Biochemist: How does a small protein grip a helical surface where greasy side chains lie among negatively charged glutamates? The target is a response regulator from Brevundimonas sp., and the design is a 93-residue minibinder.

The target reads: MLLKLNVPKDIKVLVVEDQPILAMELELMLTDSDCEVVGLAMDQASALMLARRCEPDLALVDVNLLDGLTGPQVAHDLVERHGVAVVFMTANPEQIPEGFSGALGVVCKPFDETTLREVVDFARRFRTSGDITRPPRRLKLAPWLSTPPGDIAPH

The starting binder reads: MLKKKLSKKELKKEKLRHARLYKLLVKKLEKKTGIKYKELKKFDENNPDYTVEEFSKIVDKLLKKFGIDPGTQEYFNIIAQAFKEAVKEEKKQ

Predicted structure:
Amino acid sequence: MLLKLNVPKDIKVLVVEDQPILAMELELMLTDSDCEVVGLAMDQASALMLARRCEPDLALVDVNLLDGLTGPQVAHDLVERHGVAVVFMTANPEQIPEGFSGALGVVCKPFDETTLREVVDFARRFRTSGDITRPPRRLKLAPWLSTPPGDIAPH
Amino acid sequence: MLKKKLSKKELKKEKLRHARLYKLLVKKLEKKTGIKYKELKKFDENNPDYTVEEFSKIVDKLLKKFGIDPGTQEYFNIIAQAFKEAVKEEKKQ
């Protein structure tokens, strides 16, 4: 295979969304963002199975899924057990627990392709170097990331 | 040619593309179900303001009349198949 293309590695993205049109739109929009959609999951069990099988780098997670308000638990498990960067994508960000379940932040629906591209770029920077500068304008950054008093961090 | 800058014209063009795609998606679903959904008259390819969630509600109503409830694997599979076909047809333009 020729190696002269694709200098940056494609980020592997898991979409956790129970609305199929939105899931397919996300997949279509992600095609233009130098990333690979490795799975579409509608509920907690499917999301965790795909995370194990496909080892995604980023997950876009809705709060309300086929099996109820399970998105926060999905995010928690993806972060803690699989080391996945998570961004919530929801119409109701108020339903996200205060600690964001370890997610990087939330984007409110509706969103556009530009916002999604910026989220992917942000996740790529975070994954590569922990860089959280210049978050997407429409991303509400998780409180645990925007803490100058990160002096509560383990000493 | 400037990249990464979305003018008002480019944003409108993207909305029109999405409207065409959604019109094709509805046609695929109507052909599959035999049901026409007149509420789709708000779905005008010259009106680019439909959100995915607004359109999803239209599709939900169509499929419910066909006996397919949201939140089932059958619902997901039918829409995913129709969506892929609509994307293929839209790209031929």
């Amino acid at each position: 295979m020729l190696l002269k293309l694709n200098v940056p590695k494609d980020i592997k993205v898991l979409v956790v969304e129970d609305q199929p049109i939105l899931a397919m739109e996300l997949e279509l929009m992600l095609t233009d963002s130098d990333c690979e959609v490795v799975g579409l999951a509608m509920d907690q069990a499917s999301a965790l199975m795909l995370a194990r099988r496909c080892e995604p780098d980023l997950a876009l997670v809705d709060v309300n899924l086929l099996d109820g308000l399970t998105g926060p638990q999905v995010a928690h498990d993806l972060v803690e057990r699989h080391g996945v960067a998570v961004v919530f994508m929801t119409a109701n960000p108020e339903q996200i627990p205060e600690g964001f379940s370890g997610a990087l932040g939330v984007v409110c629906k509706p969103f556009d392709e530009t916002t999604l591209r910026e989220v992917v770029d942000f996740a790529r920077r975070f994954r590569t170097s922990g860089d959280i500068t210049r978050p997407p304008r429409r991303l509400k950054l998780a409180p645990w990331l925007s803490t100058p008093p990160g002096d509560i961090a383990p000493h | 040619m400037l990249k990464k800058k979305l003018s008002k014209k480019e944003l409108k063009k993207e909305k029109l593309r999405h409207a065409r795609l959604y019109k094709l998606l509805v046609k695929k679903l109507e052909k599959k179900t035999g049901i026409k959904y007149k509420e789709l008259k708000k779905f005008d390819e010259n009106n680019p303001d439909y959100t995915v969630e607004e359109f999803s509600k239209i599709v939900d109503k169509l499929l419910k009349k066909f006996g397919i409830d949201p939140g089932t694997q059958e619902y997901f599979n039918i829409i995913a198949q129709a969506f892929k076909e609509a994307v293929k047809e839209e790209k031929k333009q």

Structural biologist: Covering nonpolar surface is generally favorable, but burying an unpaired charge is costly. Every structure and binding outcome here is a computed prediction, not a measurement.

Biochemist: What comes of phenylalanine in place of both Leu2 and Lys3, in the binder's N-terminal tail?

Structural biologist: The pair is predicted to be helpful and gives us the working design. Neither original residue has a steady partner, whereas Phe3 lies against target Glu118. Phe2 stays free, and binder Gln73 gains contact with target Met42. Neither change can take sole credit.

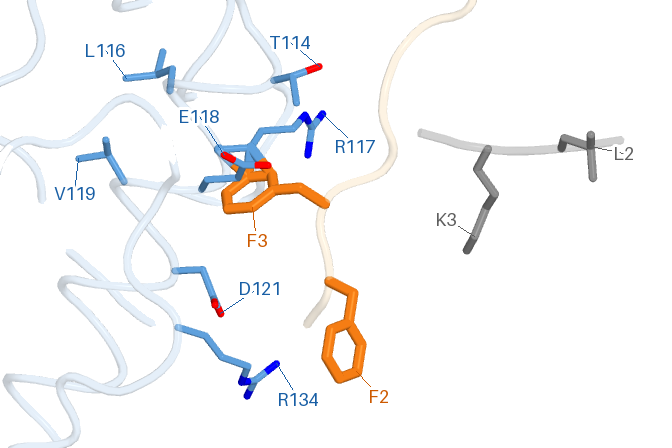
Phenylalanine in place of Leu2 and Lys3, with old side chains gray, new ones orange and target residues, including Glu118, blue. Here and below, any dashes link polar atoms that lie close in one sampled model; the text follows the consensus of the predictions, so the two can differ.

Biochemist: And glutamate in place of Tyr75, in helix 3?

Structural biologist: That is predicted to be neutral, so tyrosine stays. Its contact with target Pro20 disappears, as does the one between binder Gln73 and target Met42, suggesting that neither matters much here.

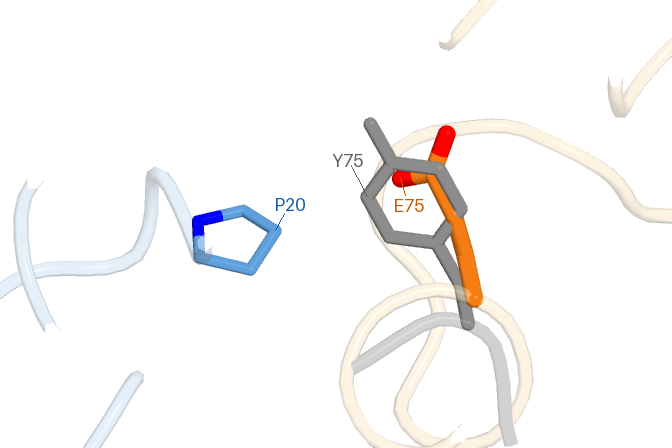
Glutamate in place of Tyr75, with target Pro20.

Biochemist: What about tryptophan in place of Phe2, with methionine in place of Leu25?

Structural biologist: By the model, this variant is far less likely to bind, and it is dropped. Phe2 has no steady partner, and Leu25 in helix 1 only grazes target Ile21. Those contacts don't explain why the variant cannot be placed reliably.

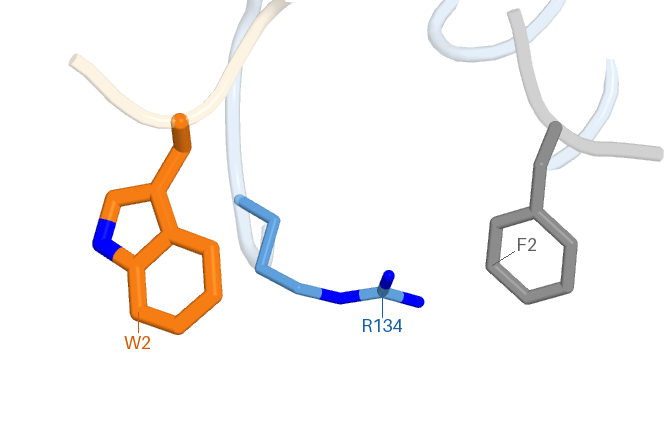
Tryptophan in place of Phe2, overlaid on the earlier pose, with target Arg134.

Biochemist: Suppose we have tyrosine in place of Phe2, methionine in place of Tyr22 and tryptophan in place of Gly71.

Structural biologist: Together they are predicted to be very harmful, and none is kept. In the working design, Tyr22 of helix 1 touches target Ile21 and hydrogen-bonds to Glu25, while the loop residue Gly71 brushes target Leu66. Replacing a flexible glycine might strain that loop, but the variant's position is too uncertain to tell.

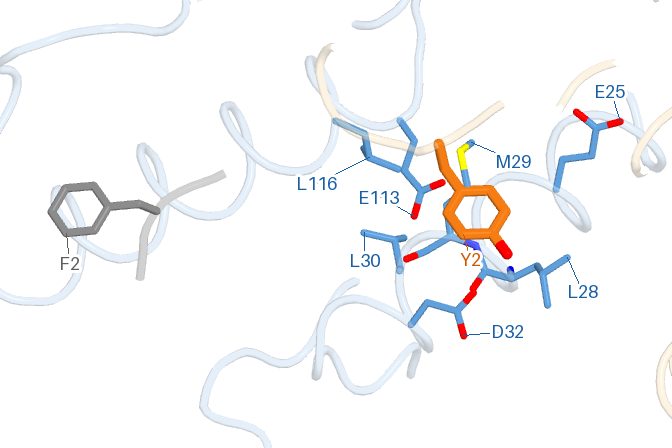
Tyrosine in place of Phe2, overlaid on the earlier pose, with target residues including Glu25, Leu28 and Met29.

Biochemist: How about tyrosine in place of Lys4 and asparagine in place of Ile79?

Structural biologist: The prediction is strongly deleterious, so both originals stay. Lys4 skims target Thr114, and Ile79 in helix 3 rests on target Pro20. Asparagine's amide may suit that nonpolar ring poorly, though no trustworthy arrangement emerges to show it.

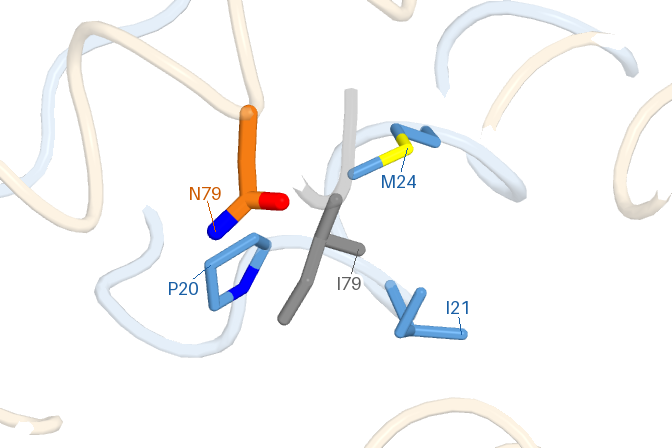
Asparagine in place of Ile79, with target Pro20, Ile21 and Met24.

Biochemist: And tyrosine in place of Lys5, with methionine in place of Phe83?

Structural biologist: Binding is much less likely, by the model, and the variant is set aside with its placement unresolved. Removing Lys5 should ease repulsion from target Arg137, so I suspect the loss of the Phe83 ring, which covers target Met24 and Glu25 from helix 3.

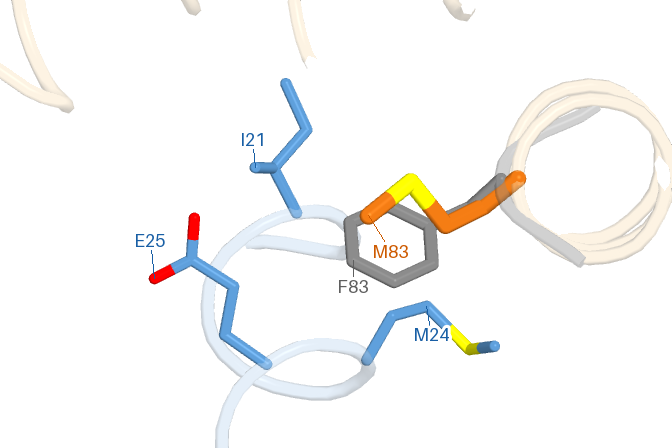
Methionine in place of Phe83, overlaid on the earlier pose, with target Ile21, Met24 and Glu25.

Biochemist: What of phenylalanine in place of Tyr22 and threonine in place of Ser56?

Structural biologist: They are predicted to be very harmful and are discarded. Phenylalanine lacks the hydroxyl that bonds to target Glu25, and threonine's extra methyl might disturb the hydrogen bond from Ser56, in helix 2, to target Gln19. Without a dependable complex, either could be responsible.

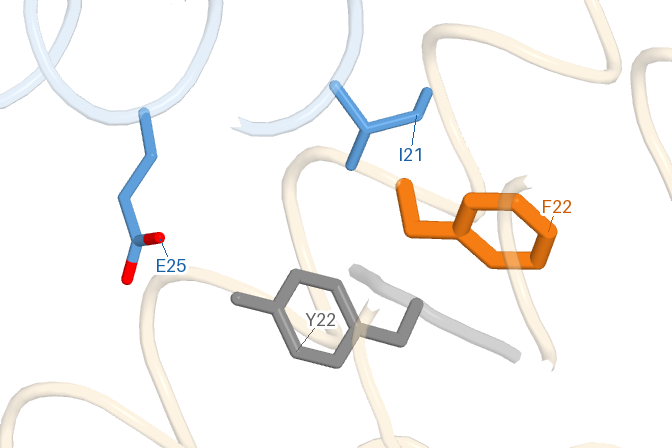
Phenylalanine in place of Tyr22, with target Ile21 and Glu25.

Biochemist: What does arginine in place of Lys84 do?

Structural biologist: It is predicted to be beneficial and joins the working design. Both side chains lean from helix 3 onto target Met24, but arginine adds a salt bridge to target Glu27, probably because it reaches farther with a broader charged tip. Binder Lys5 also no longer sits near target Arg137.

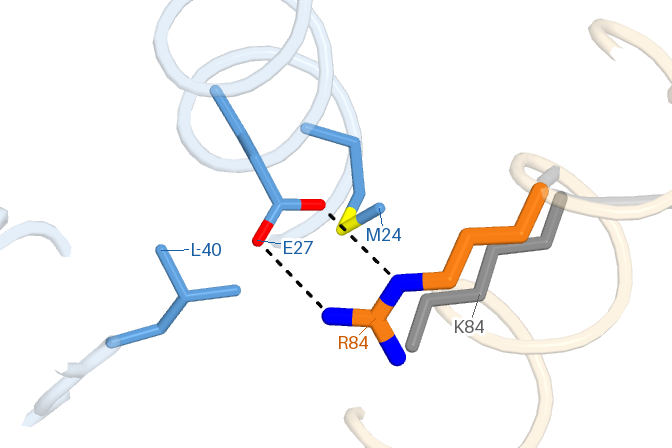
Arginine in place of Lys84, with target Met24, Glu27 and Leu40.

Biochemist: Consider valine in place of Leu21, tryptophan in place of Tyr75 and threonine in place of Ile79.

Structural biologist: This variant is more likely to bind, by the model, and all three changes carry forward. Where tyrosine meets only target Pro20, the larger Trp75 also reaches Asp18, Gln19, Met42 and Leu66. Thr79 retains target Pro20 and Ile21, while position 21, in helix 1, grazes target Ile21 instead of Leu28.

The binder also shifts, bringing Phe2 onto target Leu26 and Phe3 onto target Glu25 and Met29. Binder Val52 leaves target Ile21, and binder Tyr22 loses its hydrogen bond, which seems dispensable in this pose. No single change can be credited.

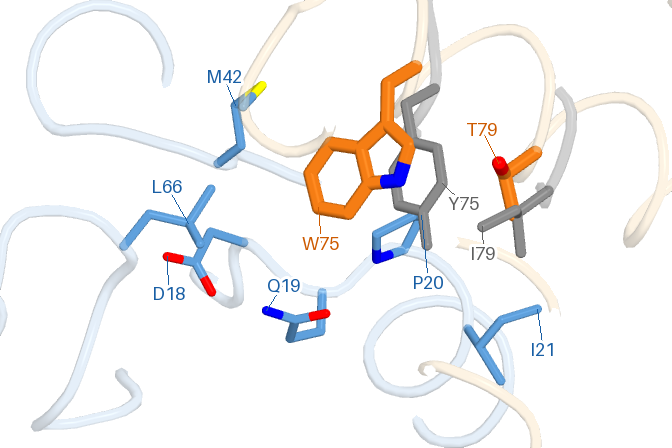
Tryptophan in place of Tyr75 and threonine in place of Ile79, with target residues including Pro20, Ile21 and Met42.

Biochemist: And histidine in place of Arg84?

Structural biologist: It is predicted to be harmful, so arginine remains. Histidine still touches target Met24, but the salt bridge to Glu27 becomes a hydrogen bond. A shorter, mostly uncharged side chain is probably a poorer partner for that carboxylate.

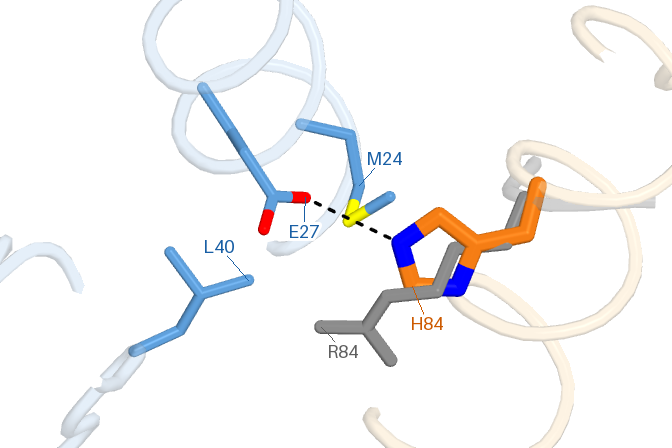
Histidine in place of Arg84, with target Met24, Glu27 and Leu40.

Biochemist: What happens with lysine in place of Phe3 and isoleucine in place of Thr79?

Structural biologist: Restoring these starting residues is predicted to be deleterious, and the working design stands. Position 79 keeps its partners, but Lys3 merely brushes target Asp112, where the ring covers Glu25, Leu26 and Met29. Binder Phe2 and Trp75 lose some contacts too. That points toward the tail, without isolating it.

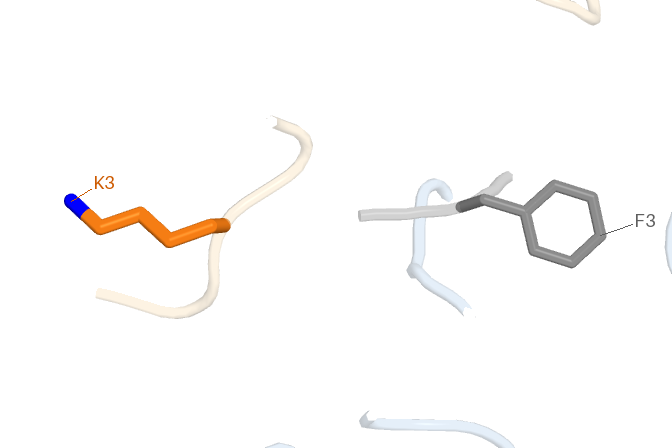
Lysine in place of Phe3, with the old binder laid onto the new pose.

Biochemist: How about serine in place of Thr79 and tyrosine in place of Arg84?

Structural biologist: By the model, binding becomes less likely, and neither is adopted. The smaller serine keeps target Pro20 but loses Ile21. Tyrosine stays on target Met24 but, like histidine, offers Glu27 a hydrogen bond instead of a salt bridge. Both losses may contribute.

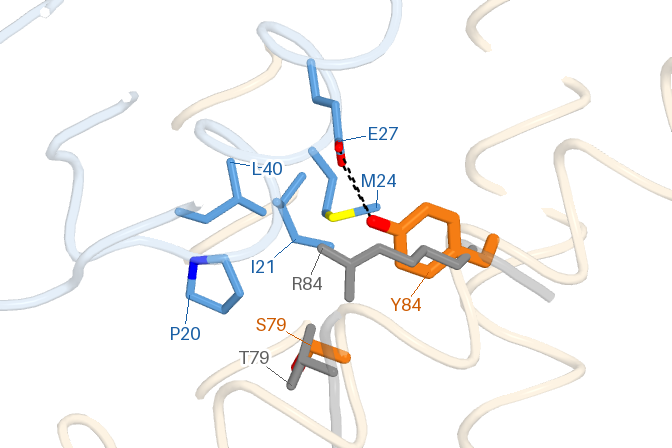
Serine in place of Thr79 and tyrosine in place of Arg84, with target residues including Pro20, Ile21 and Glu27.

Biochemist: And glutamate in place of Lys4, with valine in place of Ala80?

Structural biologist: This pair is predicted to be helpful and enters the working design. Position 4 keeps its backbone hydrogen bond to target Phe111 and its contact with Asp112, and now also nestles against Pro110 and Phe111 and forms a salt bridge with Arg138. In helix 3, the larger valine reaches target Leu40 as well as Met24. Better charge matching, fuller packing or both could explain the gain.

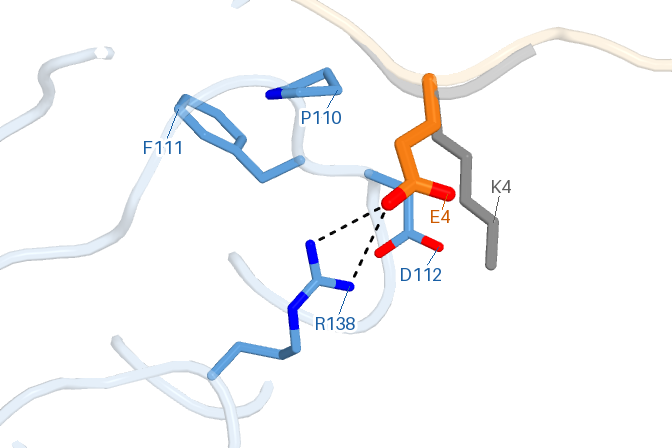
Glutamate in place of Lys4, with target Pro110, Phe111, Asp112 and Arg138.

Biochemist: What about glutamate in place of Phe55, in helix 2?

Structural biologist: That change is predicted to be deleterious and is left out. Phenylalanine covers target Ile21, whereas glutamate finds no steady partner, plausibly because a carboxylate prefers water to hydrocarbon. Several other contacts rearrange as well.

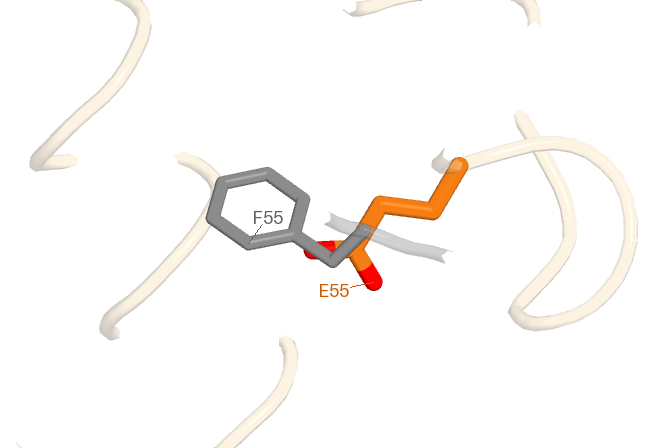
Glutamate in place of Phe55, with the old binder laid onto the new pose.

Biochemist: And tryptophan in place of Thr72, in the loop before helix 3?

Structural biologist: It is predicted to be very harmful, so threonine stays. Either residue only skims target Met42, so local contacts don't explain it. Elsewhere, binder Met1 loses target Pro110, and binder Phe2 loses target Glu17 and Leu26, suggesting an indirect effect.

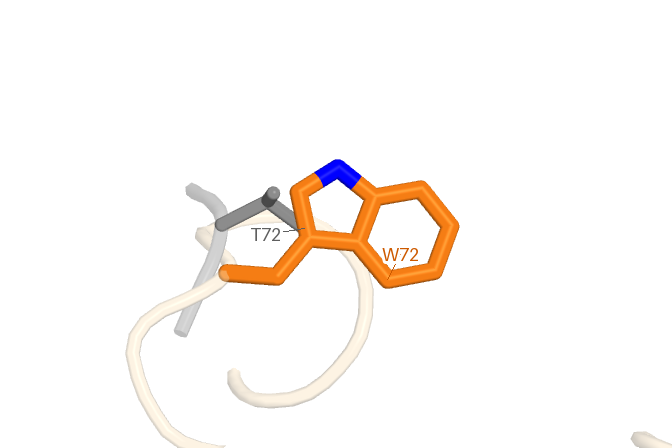
Tryptophan in place of Thr72.

Biochemist: What of arginine in place of Glu53, in helix 2, with isoleucine in place of Thr72?

Structural biologist: The variant is less likely to bind, by the model, and is not kept. Before and after, these positions just brush target Leu22 and Met42, respectively. Binder Phe2 loses target Met89, but the cause is unclear.

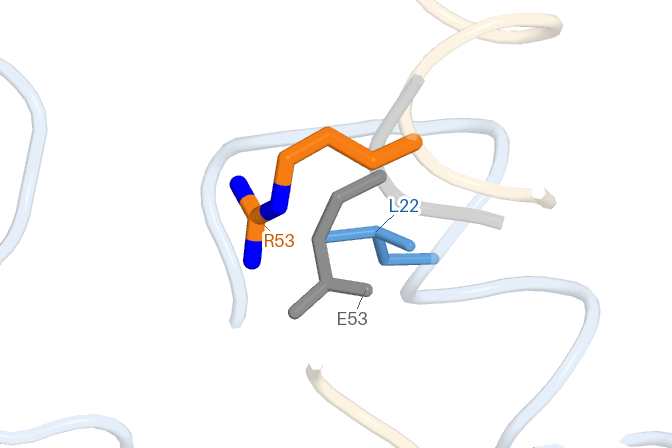
Arginine in place of Glu53, with target Leu22.

Biochemist: Which design comes out best?

Structural biologist: The one carrying Phe2, Phe3, Glu4, Val21, Trp75, Thr79, Val80 and Arg84. Its interface is confidently predicted, and by the model it is far more likely to bind than the start.

It reads: MFFEKLSKKELKKEKLRHARVYKLLVKKLEKKTGIKYKELKKFDENNPDYTVEEFSKIVDKLLKKFGIDPGTQEWFNITVQAFREAVKEEKKQ

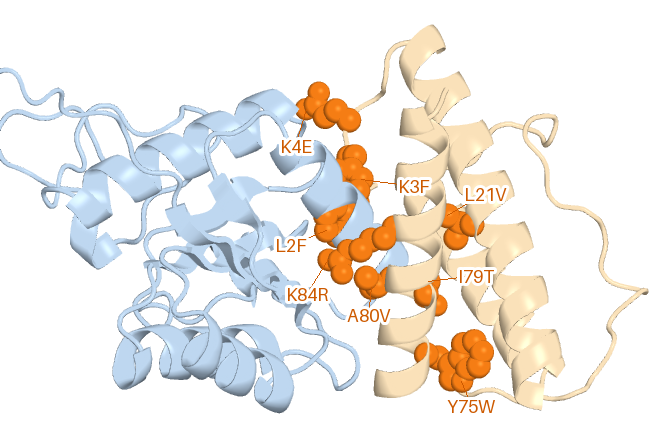
The final complex, with the target pale blue, the binder pale orange and side chains that differ from the start as orange spheres.

Biochemist: So what does this target want from a binder?

Structural biologist: The predictions favor largely nonpolar cover for target Pro20, Ile21, Leu22, Met24 and Leu28, supplied by binder Val52, Phe55, Val59, Phe76, Thr79, Val80, Phe83 and Val87. Trp75 is not among the final contacts, so its role is uncertain. The tail adds a second grip, with aromatic Phe2 and Phe3 against target Leu26 and Phe111, and backbone hydrogen bonds to Phe111.

Around that core, they favor complementary polar partners: binder Arg84 for target Glu27, Glu4 for Arg138, Arg17 and His18 for Glu25, and Ser56 for Gln19. They disfavor glutamate at binder position 55, histidine at 84 and tryptophan at 72. Less certainly, because other changes come along, they also argue against giving up the rings at 3 and 83, or putting serine or asparagine at 79.